Editing a minibinder against a ParE-like toxin domain

A tyrosine stands out near the end of the target chain, on a helix beside a strand surface rich in aromatic and other greasy side chains. The target is a bacterial ParE-like toxin domain from a type II toxin-antitoxin system, and its partner here is an 86-residue minibinder. Every structure and binding effect described is computed; none is measured.

Target sequence: MSLRPIASPLFLRKKKKQFPHFQEELDRQVKEIIKSPLSGEPKKGILKGVRVHKFKYKNQLYLLSYEPNFKSGHIYLYTFGTHEGFYEELERYVR

Starting binder: QNELAAQSDAEEQKEFAQFLISRFRKAVESYERKKEESVKTEEERRKLREEFKKELRMLLRMFGRSGENSEEFEEFRREAEEVLAQ

The two are predicted to dock like this:
Amino acid sequence: MSLRPIASPLFLRKKKKQFPHFQEELDRQVKEIIKSPLSGEPKKGILKGVRVHKFKYKNQLYLLSYEPNFKSGHIYLYTFGTHEGFYEELERYVR
Amino acid sequence: QNELAAQSDAEEQKEFAQFLISRFRKAVESYERKKEESVKTEEERRKLREEFKKELRMLLRMFGRSGENSEEFEEFRREAEEVLAQ
Repeated sequence: MSLRPIASPLFLRKKKKQFPHFQEELDRQVKEIIKSPLSGEPKKGILKGVRVHKFKYKNQLYLLSYEPNFKSGHIYLYTFGTHEGFYEELERYVR
Repeated sequence: QNELAAQSDAEEQKEFAQFLISRFRKAVESYERKKEESVKTEEERRKLREEFKKELRMLLRMFGRSGENSEEFEEFRREAEEVLAQ
């Protein structure tokens, strides 16, 4: 059963700011996530249920956070970013 | 396939908001339960509250600015901000 992706407002805004060929890359990566929804690294604690998908594009590592929900039939896409930017956002919550 | 481009539908944005509201309410229930069952000192209480607030801020950030979004997004934001102010 194929889960249907639903993106957060943040994800959509960030995607629209990207160059077209990177937007296409994000689409390809979402398709990979749909094929294997449980393949992303599962998070623990507060983020239980959230998974992180890693991919490389033009020699840069990117992260995409998402949460599959088999009861609703959806994959909720939260955000994406470079490895450094992704964890910098998380660090701000700690301080 | 333009799966993400097709997601300008207001109904899908409602679905995402309702999912986040459900997560928020479960987080509140878990926080209240842990507060009653696990907290023995004021330091433990403070740490639990700080971690709970981090989760709420992250959920709010995933919504983004909600000015152009549905009533459900505004309701979630209002409820979360009230909890954060306590």

That tyrosine is target Tyr93. All edits are to the binder, and each variant is built on and compared with the current lead, initially the starting design.

Problem: Gln7 hydrogen-bonds to the backbone of target Ala7, Gln13 grazes target Pro9, and Glu55 rests on target Ile46. Do Q7N, Q13R and E55D favour binding or disfavour it?

Solution: They disfavour it, by prediction, and are dropped. No reliable pose emerges, so the cause is unclear, though the new arginine may suit this lysine- and arginine-rich region poorly.

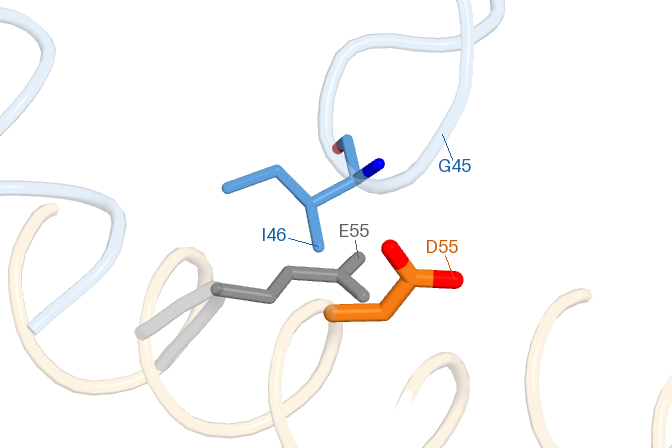
E55D beside target Gly45 and Ile46, with the old side chain gray, the new one orange and target residues blue. In every panel, a dashed line is a polar contact in that particular model; some don't hold up in repeat predictions, and the text doesn't count them.

Problem: Leu20, Glu51 and Arg65 lightly touch target Tyr78, Ile46 and Arg13, respectively. Judge the L20E, E51A, R65K variant: does binding drop?

Solution: Yes, predicted binding drops, and the lead stays. The variant has no dependable placement. Putting a charge at greasy position 20 may be costly.

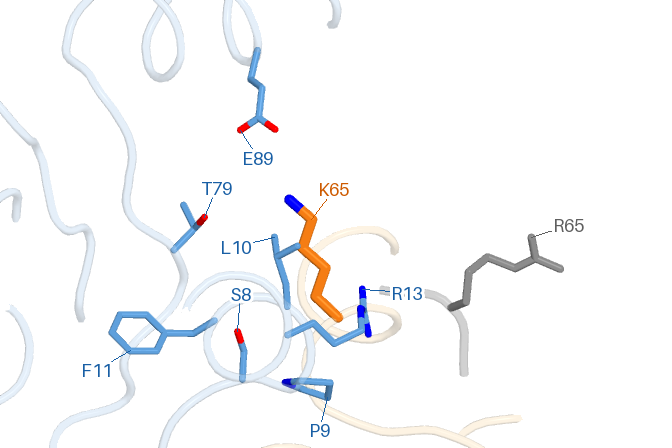
R65K, laid onto the earlier design's pose, near target Pro9, Arg13 and Glu89.

Problem: Ala5 has no steady contact, Glu12 forms a salt bridge with target Arg4, and Arg65 brushes target Arg13. Could you tell me whether A5S, E12Q and R65E improve affinity?

Solution: Yes, predicted affinity improves greatly, and this becomes the current lead. Glu65 pairs with target Arg13 and hydrogen-bonds to Tyr93. Gln12 bonds to the backbone of target Ala7 and lies against Leu12, while binder Asp9 gains a salt bridge with target Lys16. Ser5 stays free. Turning like charges into an attracting pair plausibly helps, although no edit is isolated.

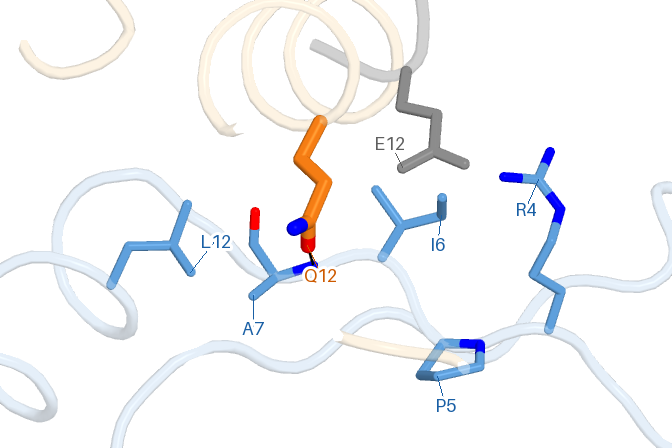
E12Q with target Arg4, Ala7 and Leu12.

Problem: Leu4 sits against target Pro5 and Leu77, and Phe19 against target Glu67, Tyr76 and Tyr78. Do L4V and F19Q reduce binding?

Solution: Yes, the model has them reducing it sharply, and both are discarded. No trustworthy pose remains. Glutamine probably cannot replace a flat, nonpolar ring against the tyrosines, and the shorter valine may contribute.

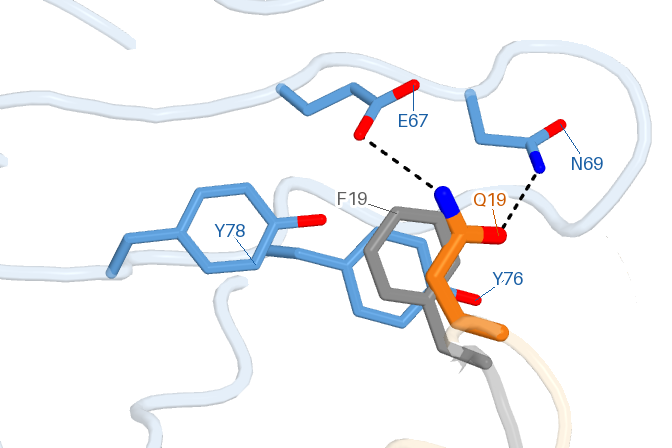
F19Q with target Glu67, Tyr76 and Tyr78.

Problem: Gln12 bonds to the backbone of target Ala7, and Phe19 meets the target's strand tyrosines. Do Q12F and F19W compromise binding relative to the current lead?

Solution: Yes, severely in the prediction, so neither is kept. The complex is too uncertain to read. Phenylalanine lacks glutamine's hydrogen-bonding amide, and tryptophan may be too bulky at position 19.

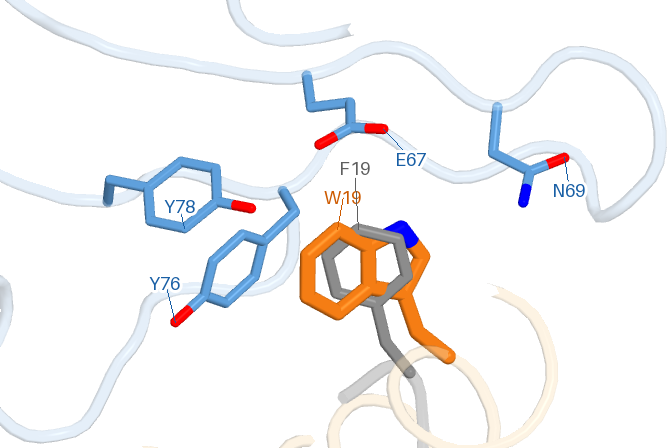
F19W with target Glu67, Tyr76 and Tyr78.

Problem: Gln13 leans on target Pro9, while Gln18 has no lasting contact. Do Q13A and Q18E favour binding or disfavour it?

Solution: They are predicted to favour it, and both carry forward. Ala13 only skims target Pro9 and Glu18 remains free, so contacts do not explain the gain. Alanine may steady the first helix, and added negative charge may suit this basic target.

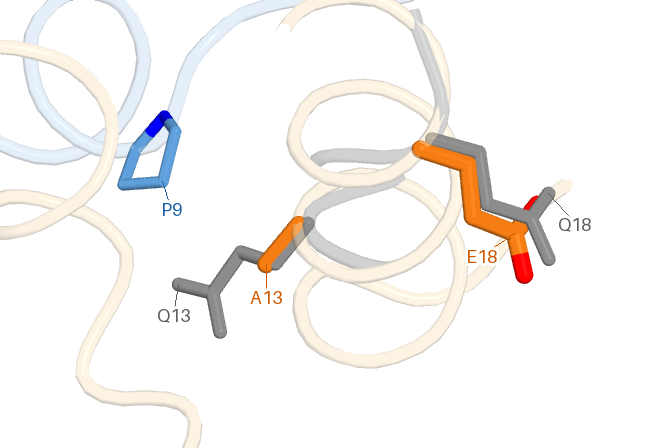
Q13A and Q18E, with target Pro9.

Problem: Phe16 nestles among target Ile6, Ala7, Ser8, Tyr76, Leu77 and Tyr78. Arg57 grazes target Tyr93 and Arg95, and Met58 lies on target Leu47, Tyr93 and Val94. Judge F16R, R57K and M58F: does binding drop?

Solution: Yes, computed binding drops steeply, and the lead stands. Arg16 bonds to the backbone of target Ala7 and touches Pro9 and Tyr76, but abandons the rest of the patch. Phe58 trades target Leu47 for Tyr78, and Lys57 stays peripheral. A charge replacing the well-enclosed ring is the likeliest cause.

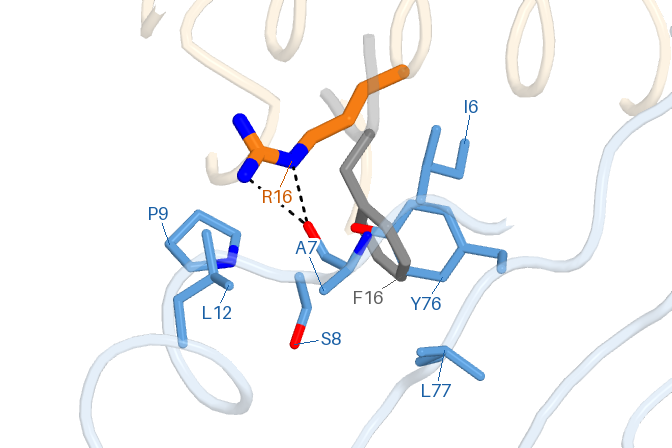
F16R with target Ile6, Ala7, Pro9 and Tyr76.

Problem: Glu51 skims target Ile46, Lys54 rests on target Ile46 and Val94, and Arg61 bonds to the backbone of target Arg92, Tyr93 and Arg95. Would you tell me whether E51A, K54E and R61E improve affinity?

Solution: No, expected affinity falls far, and the variant is rejected. Ala51 loses contact, Glu54 shifts to target Arg95, and Glu61 merely brushes target Arg92. Binder Glu65 also loses its salt bridge. Arginine can donate hydrogen bonds to the carbonyls at a helix end and glutamate cannot, which probably matters here.

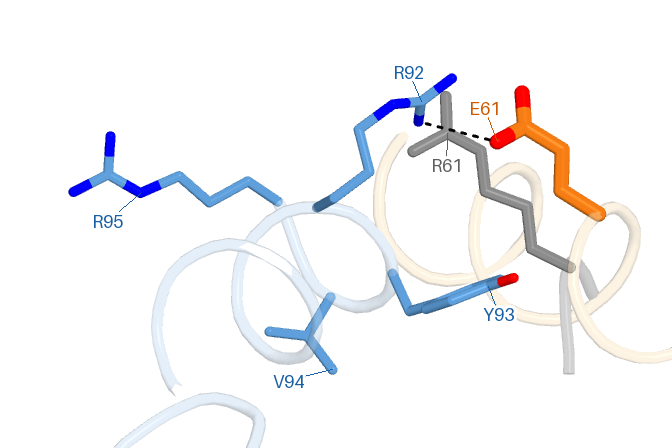
R61E with target Arg92, Tyr93, Val94 and Arg95.

Problem: Arg23 pairs with target Glu67 and bonds to Tyr78 and the backbone of Ile46 and Lys48. Binder Lys54 and Met58 cover target Ile46, Leu47, Tyr93 and Val94. Do R23W, K54L and M58W reduce binding?

Solution: Yes, heavily by prediction, and none is retained. No convincing pose is found. Tryptophan cannot reproduce the arginine's polar network and may crowd the space that flexible methionine fills.

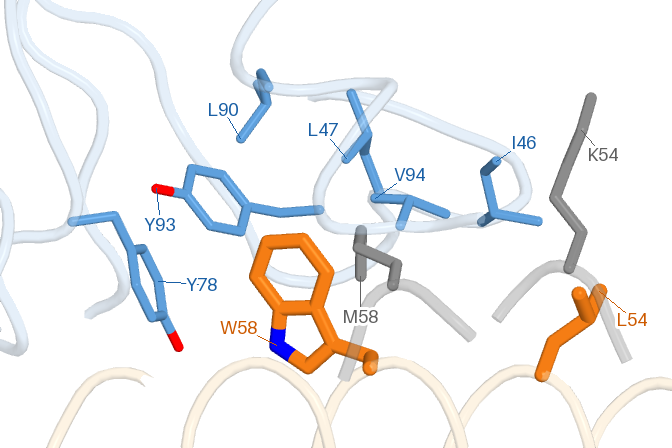
M58W and K54L with target Ile46, Leu47, Tyr93 and Val94.

Problem: Asn2 grazes target Asp27, Leu4 now lies on target Val30 and Lys31, and Glu65 engages target Arg13 and Tyr93. Do N2E, L4F and E65W compromise binding?

Solution: Yes, modelled binding is far weaker, so the lead is unchanged. Glu2 skims target Lys31, and Phe4 spreads onto target Ala7, Phe11, Lys15 and Leu77. Trp65 holds nothing steadily, and binder Arg61 loses backbone bonds. These polar losses seem to outweigh the extra packing.

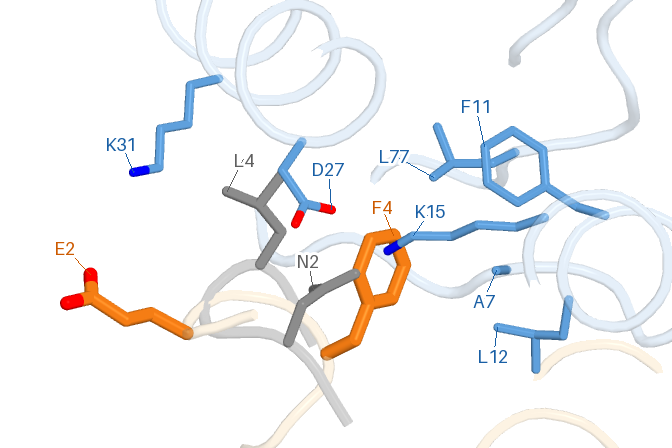
L4F and N2E, the old binder laid onto the new pose, with target Phe11, Lys15, Lys31 and Leu77.

Problem: Glu3 has no steady partner, Lys54 lies on target Ile46 and Val94, and Ser66 brushes target Pro9. Do E3D, K54W and S66A favour binding or disfavour it?

Solution: They strongly disfavour it in the model and are set aside. Asp3 stays free, Ala66 settles on target Pro9, and Trp54 leaves target Ile46 for Arg95. Binder Arg61 loses its bonds to the backbone of target Tyr93 and Arg95, perhaps because the bulky ring disturbs that helix end.

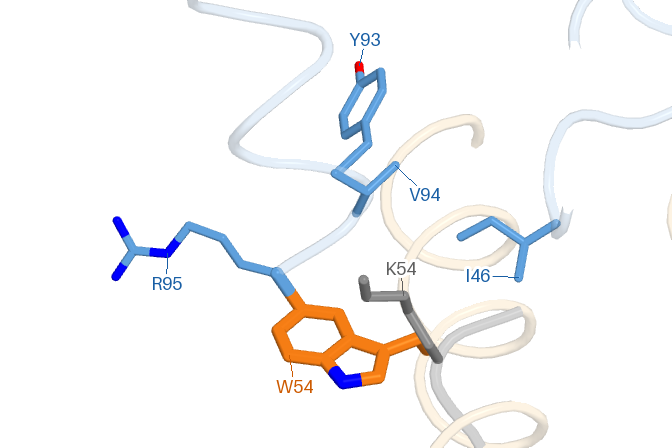
K54W with target Ile46, Val94 and Arg95.

Problem: Glu3 is free, Gln7 now hydrogen-bonds to target Arg4, and Ser66 is just within reach of target Pro9. Judge E3R, Q7L and S66T: does binding drop?

Solution: No, predicted binding climbs, giving a new current lead. Thr66 sits against target Pro9, and binder Ser5 gains a bond to the backbone of target Pro5. Arg3 is free and Leu7 only grazes target Ile6. Threonine's methyl group and a repositioned opening loop may help, but the credit cannot be divided.

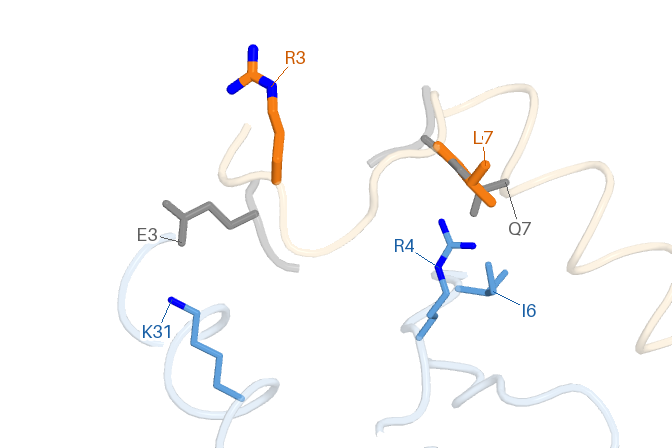
Q7L and E3R with target Arg4, Ile6 and Lys31.

Problem: Leu4 contacts target Asp27, Val30 and Lys31, Glu15 rests on target Ile6, and Glu65 holds target Arg13 and Tyr93. I'd be obliged to know whether L4F, E15A and E65L improve affinity.

Solution: No, computed affinity plunges, and the lead stays. Phe4 again packs widely and Ala15 keeps target Ile6, but Leu65 loses both partners. Losing the acid is a plausible cause, though both variants that replace Glu65 also carry L4F.

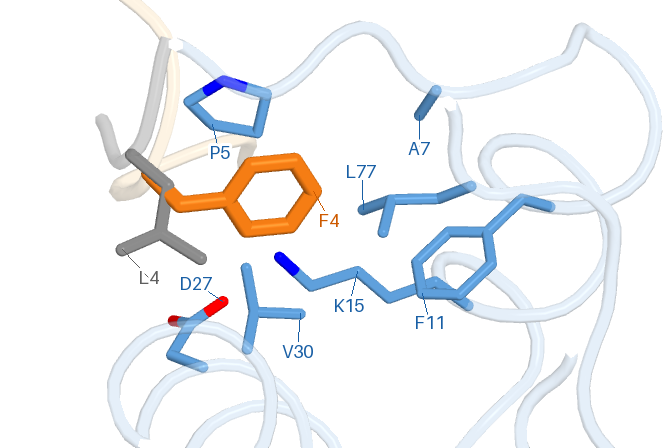
L4F with target Pro5, Phe11, Lys15, Val30 and Leu77.

Problem: Glu15 touches target Ile6, Lys54 touches target Ile46 and Val94, and Glu68 has no steady contact. Do E15L, K54A and E68V reduce binding?

Solution: No, predicted binding holds, and the lead is retained. Leu15 adds target His74, Ala54 scarcely reaches its old partners, and Val68 is free. Either these changes offset each other or the positions matter little.

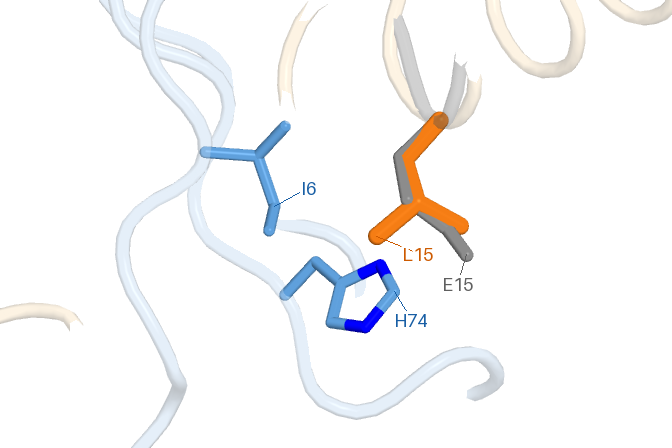
E15L with target Ile6 and His74.

Problem: Leu7 skims target Ile6, and Phe16 fills the patch around target Ile6, Tyr76 and Tyr78. Do L7V and F16I compromise binding?

Solution: Yes, the predicted loss is large, and both are dropped. The binder finds no assured pose. Isoleucine is greasy but branched, so the patch probably needs the ring's shape as well as its nonpolar character.

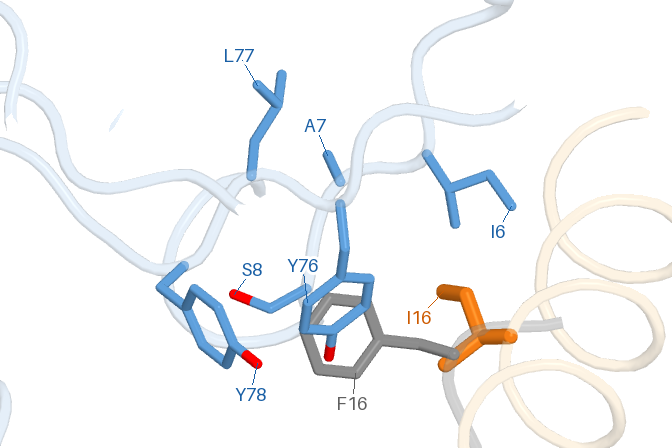
F16I with target Ile6, Tyr76 and Tyr78.

Problem: Glu15 lies on target Ile6, Glu55 lies on target Ile46, and Glu71 has no lasting contact. Do E15L, E55M and E71P favour binding or disfavour it?

Solution: Neither, the prediction suggests, so the lead remains. Leu15 again reaches target His74, Met55 keeps target Ile46, and Pro71 stays away. Positions 15 and 55 apparently do not need their charges.

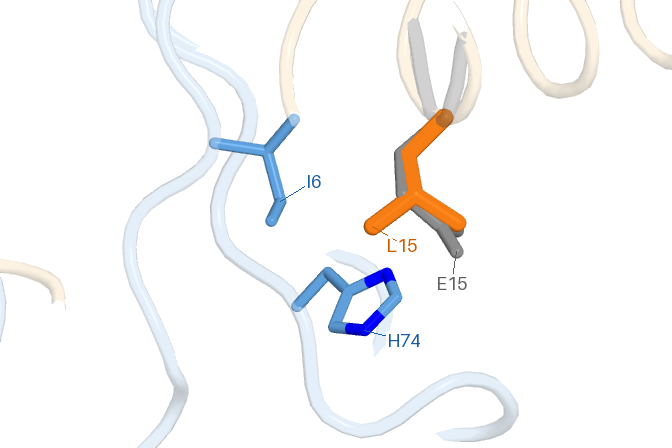
E15L with target Ile6 and His74.

Problem: Leu4 rests on target Asp27, Val30 and Lys31, while Phe16 and Phe19 share target Tyr76 and Tyr78. Judge L4Y, F16M and F19D: does binding drop?

Solution: Yes, expected binding drops drastically, and the variant is discarded. No credible pose survives. Removing both rings and placing an acid near target Glu67 probably undoes the core of the interface.

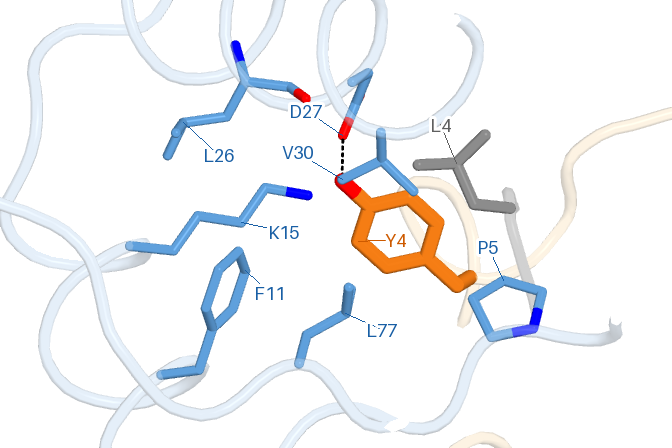
L4Y with target Phe11, Lys15, Asp27 and Val30.

Problem: Lys54 and Glu55 both contact target Ile46, and Lys54 also meets target Val94. Could you say whether K54A and E55M improve affinity?

Solution: No, predicted affinity is steady, and neither is adopted. Ala54 nearly loses contact, while Met55 and now binder Glu51 lean on target Ile46. Neighbours seem able to cover for the missing lysine.

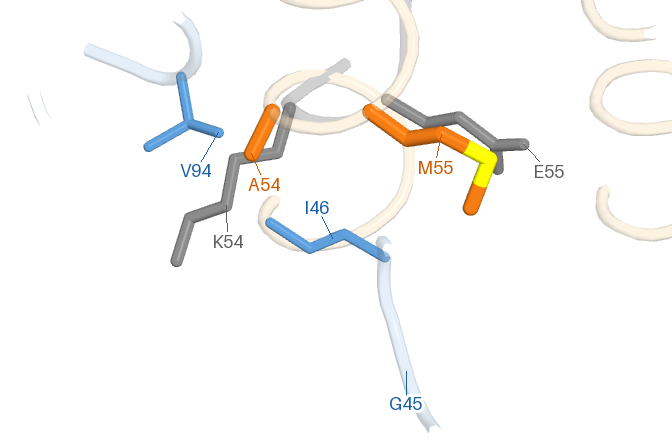
K54A and E55M with target Ile46 and Val94.

The best design overall carries E3R, A5S, Q7L, E12Q, Q13A, Q18E, R65E and S66T. It is predicted to bind far better than the start, with a confidently modelled interface.

Final binder: QNRLSALSDAEQAKEFAEFLISRFRKAVESYERKKEESVKTEEERRKLREEFKKELRMLLRMFGETGENSEEFEEFRREAEEVLAQ

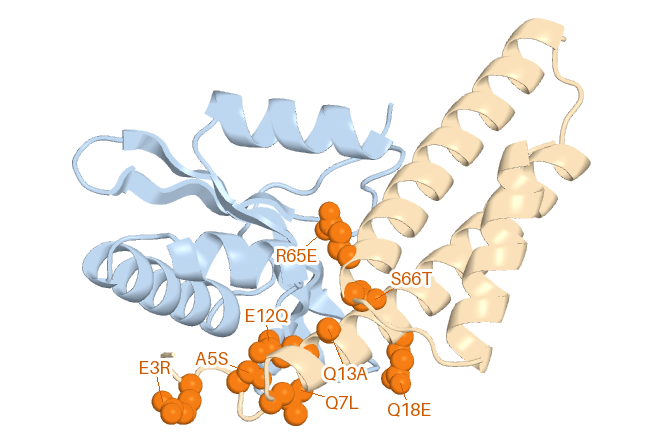
The final complex, with the target pale blue, the binder pale orange and side chains that differ from the start as orange spheres.

Since edits always come in groups, preferences at single positions are inferences. On the binder's first helix, the predictions favour phenylalanines at 16 and 19 against target Tyr76 and Tyr78, and arginine at 23 opposite target Glu67. They also favour glutamine at 12 for the backbone of target Ala7, and an acid at 9 for target Lys16.

On the second helix, they favour flexible methionines at 58 and 62 around target Tyr93, arginine at 61 for the nearby target backbone, and glutamate at 65 for target Arg13 and Tyr93. Threonine at 66 suits target Pro9. Binder positions 15 and 55 accept leucine and methionine, respectively, and 54 accepts alanine, without predicted gain.

The predictions argue against replacing either phenylalanine, removing the charges at 23, 61 or 65, or putting large rings at 54 or 58. Every variant that changes binder Leu4 also fares much worse, even when the replacement touches more of the target.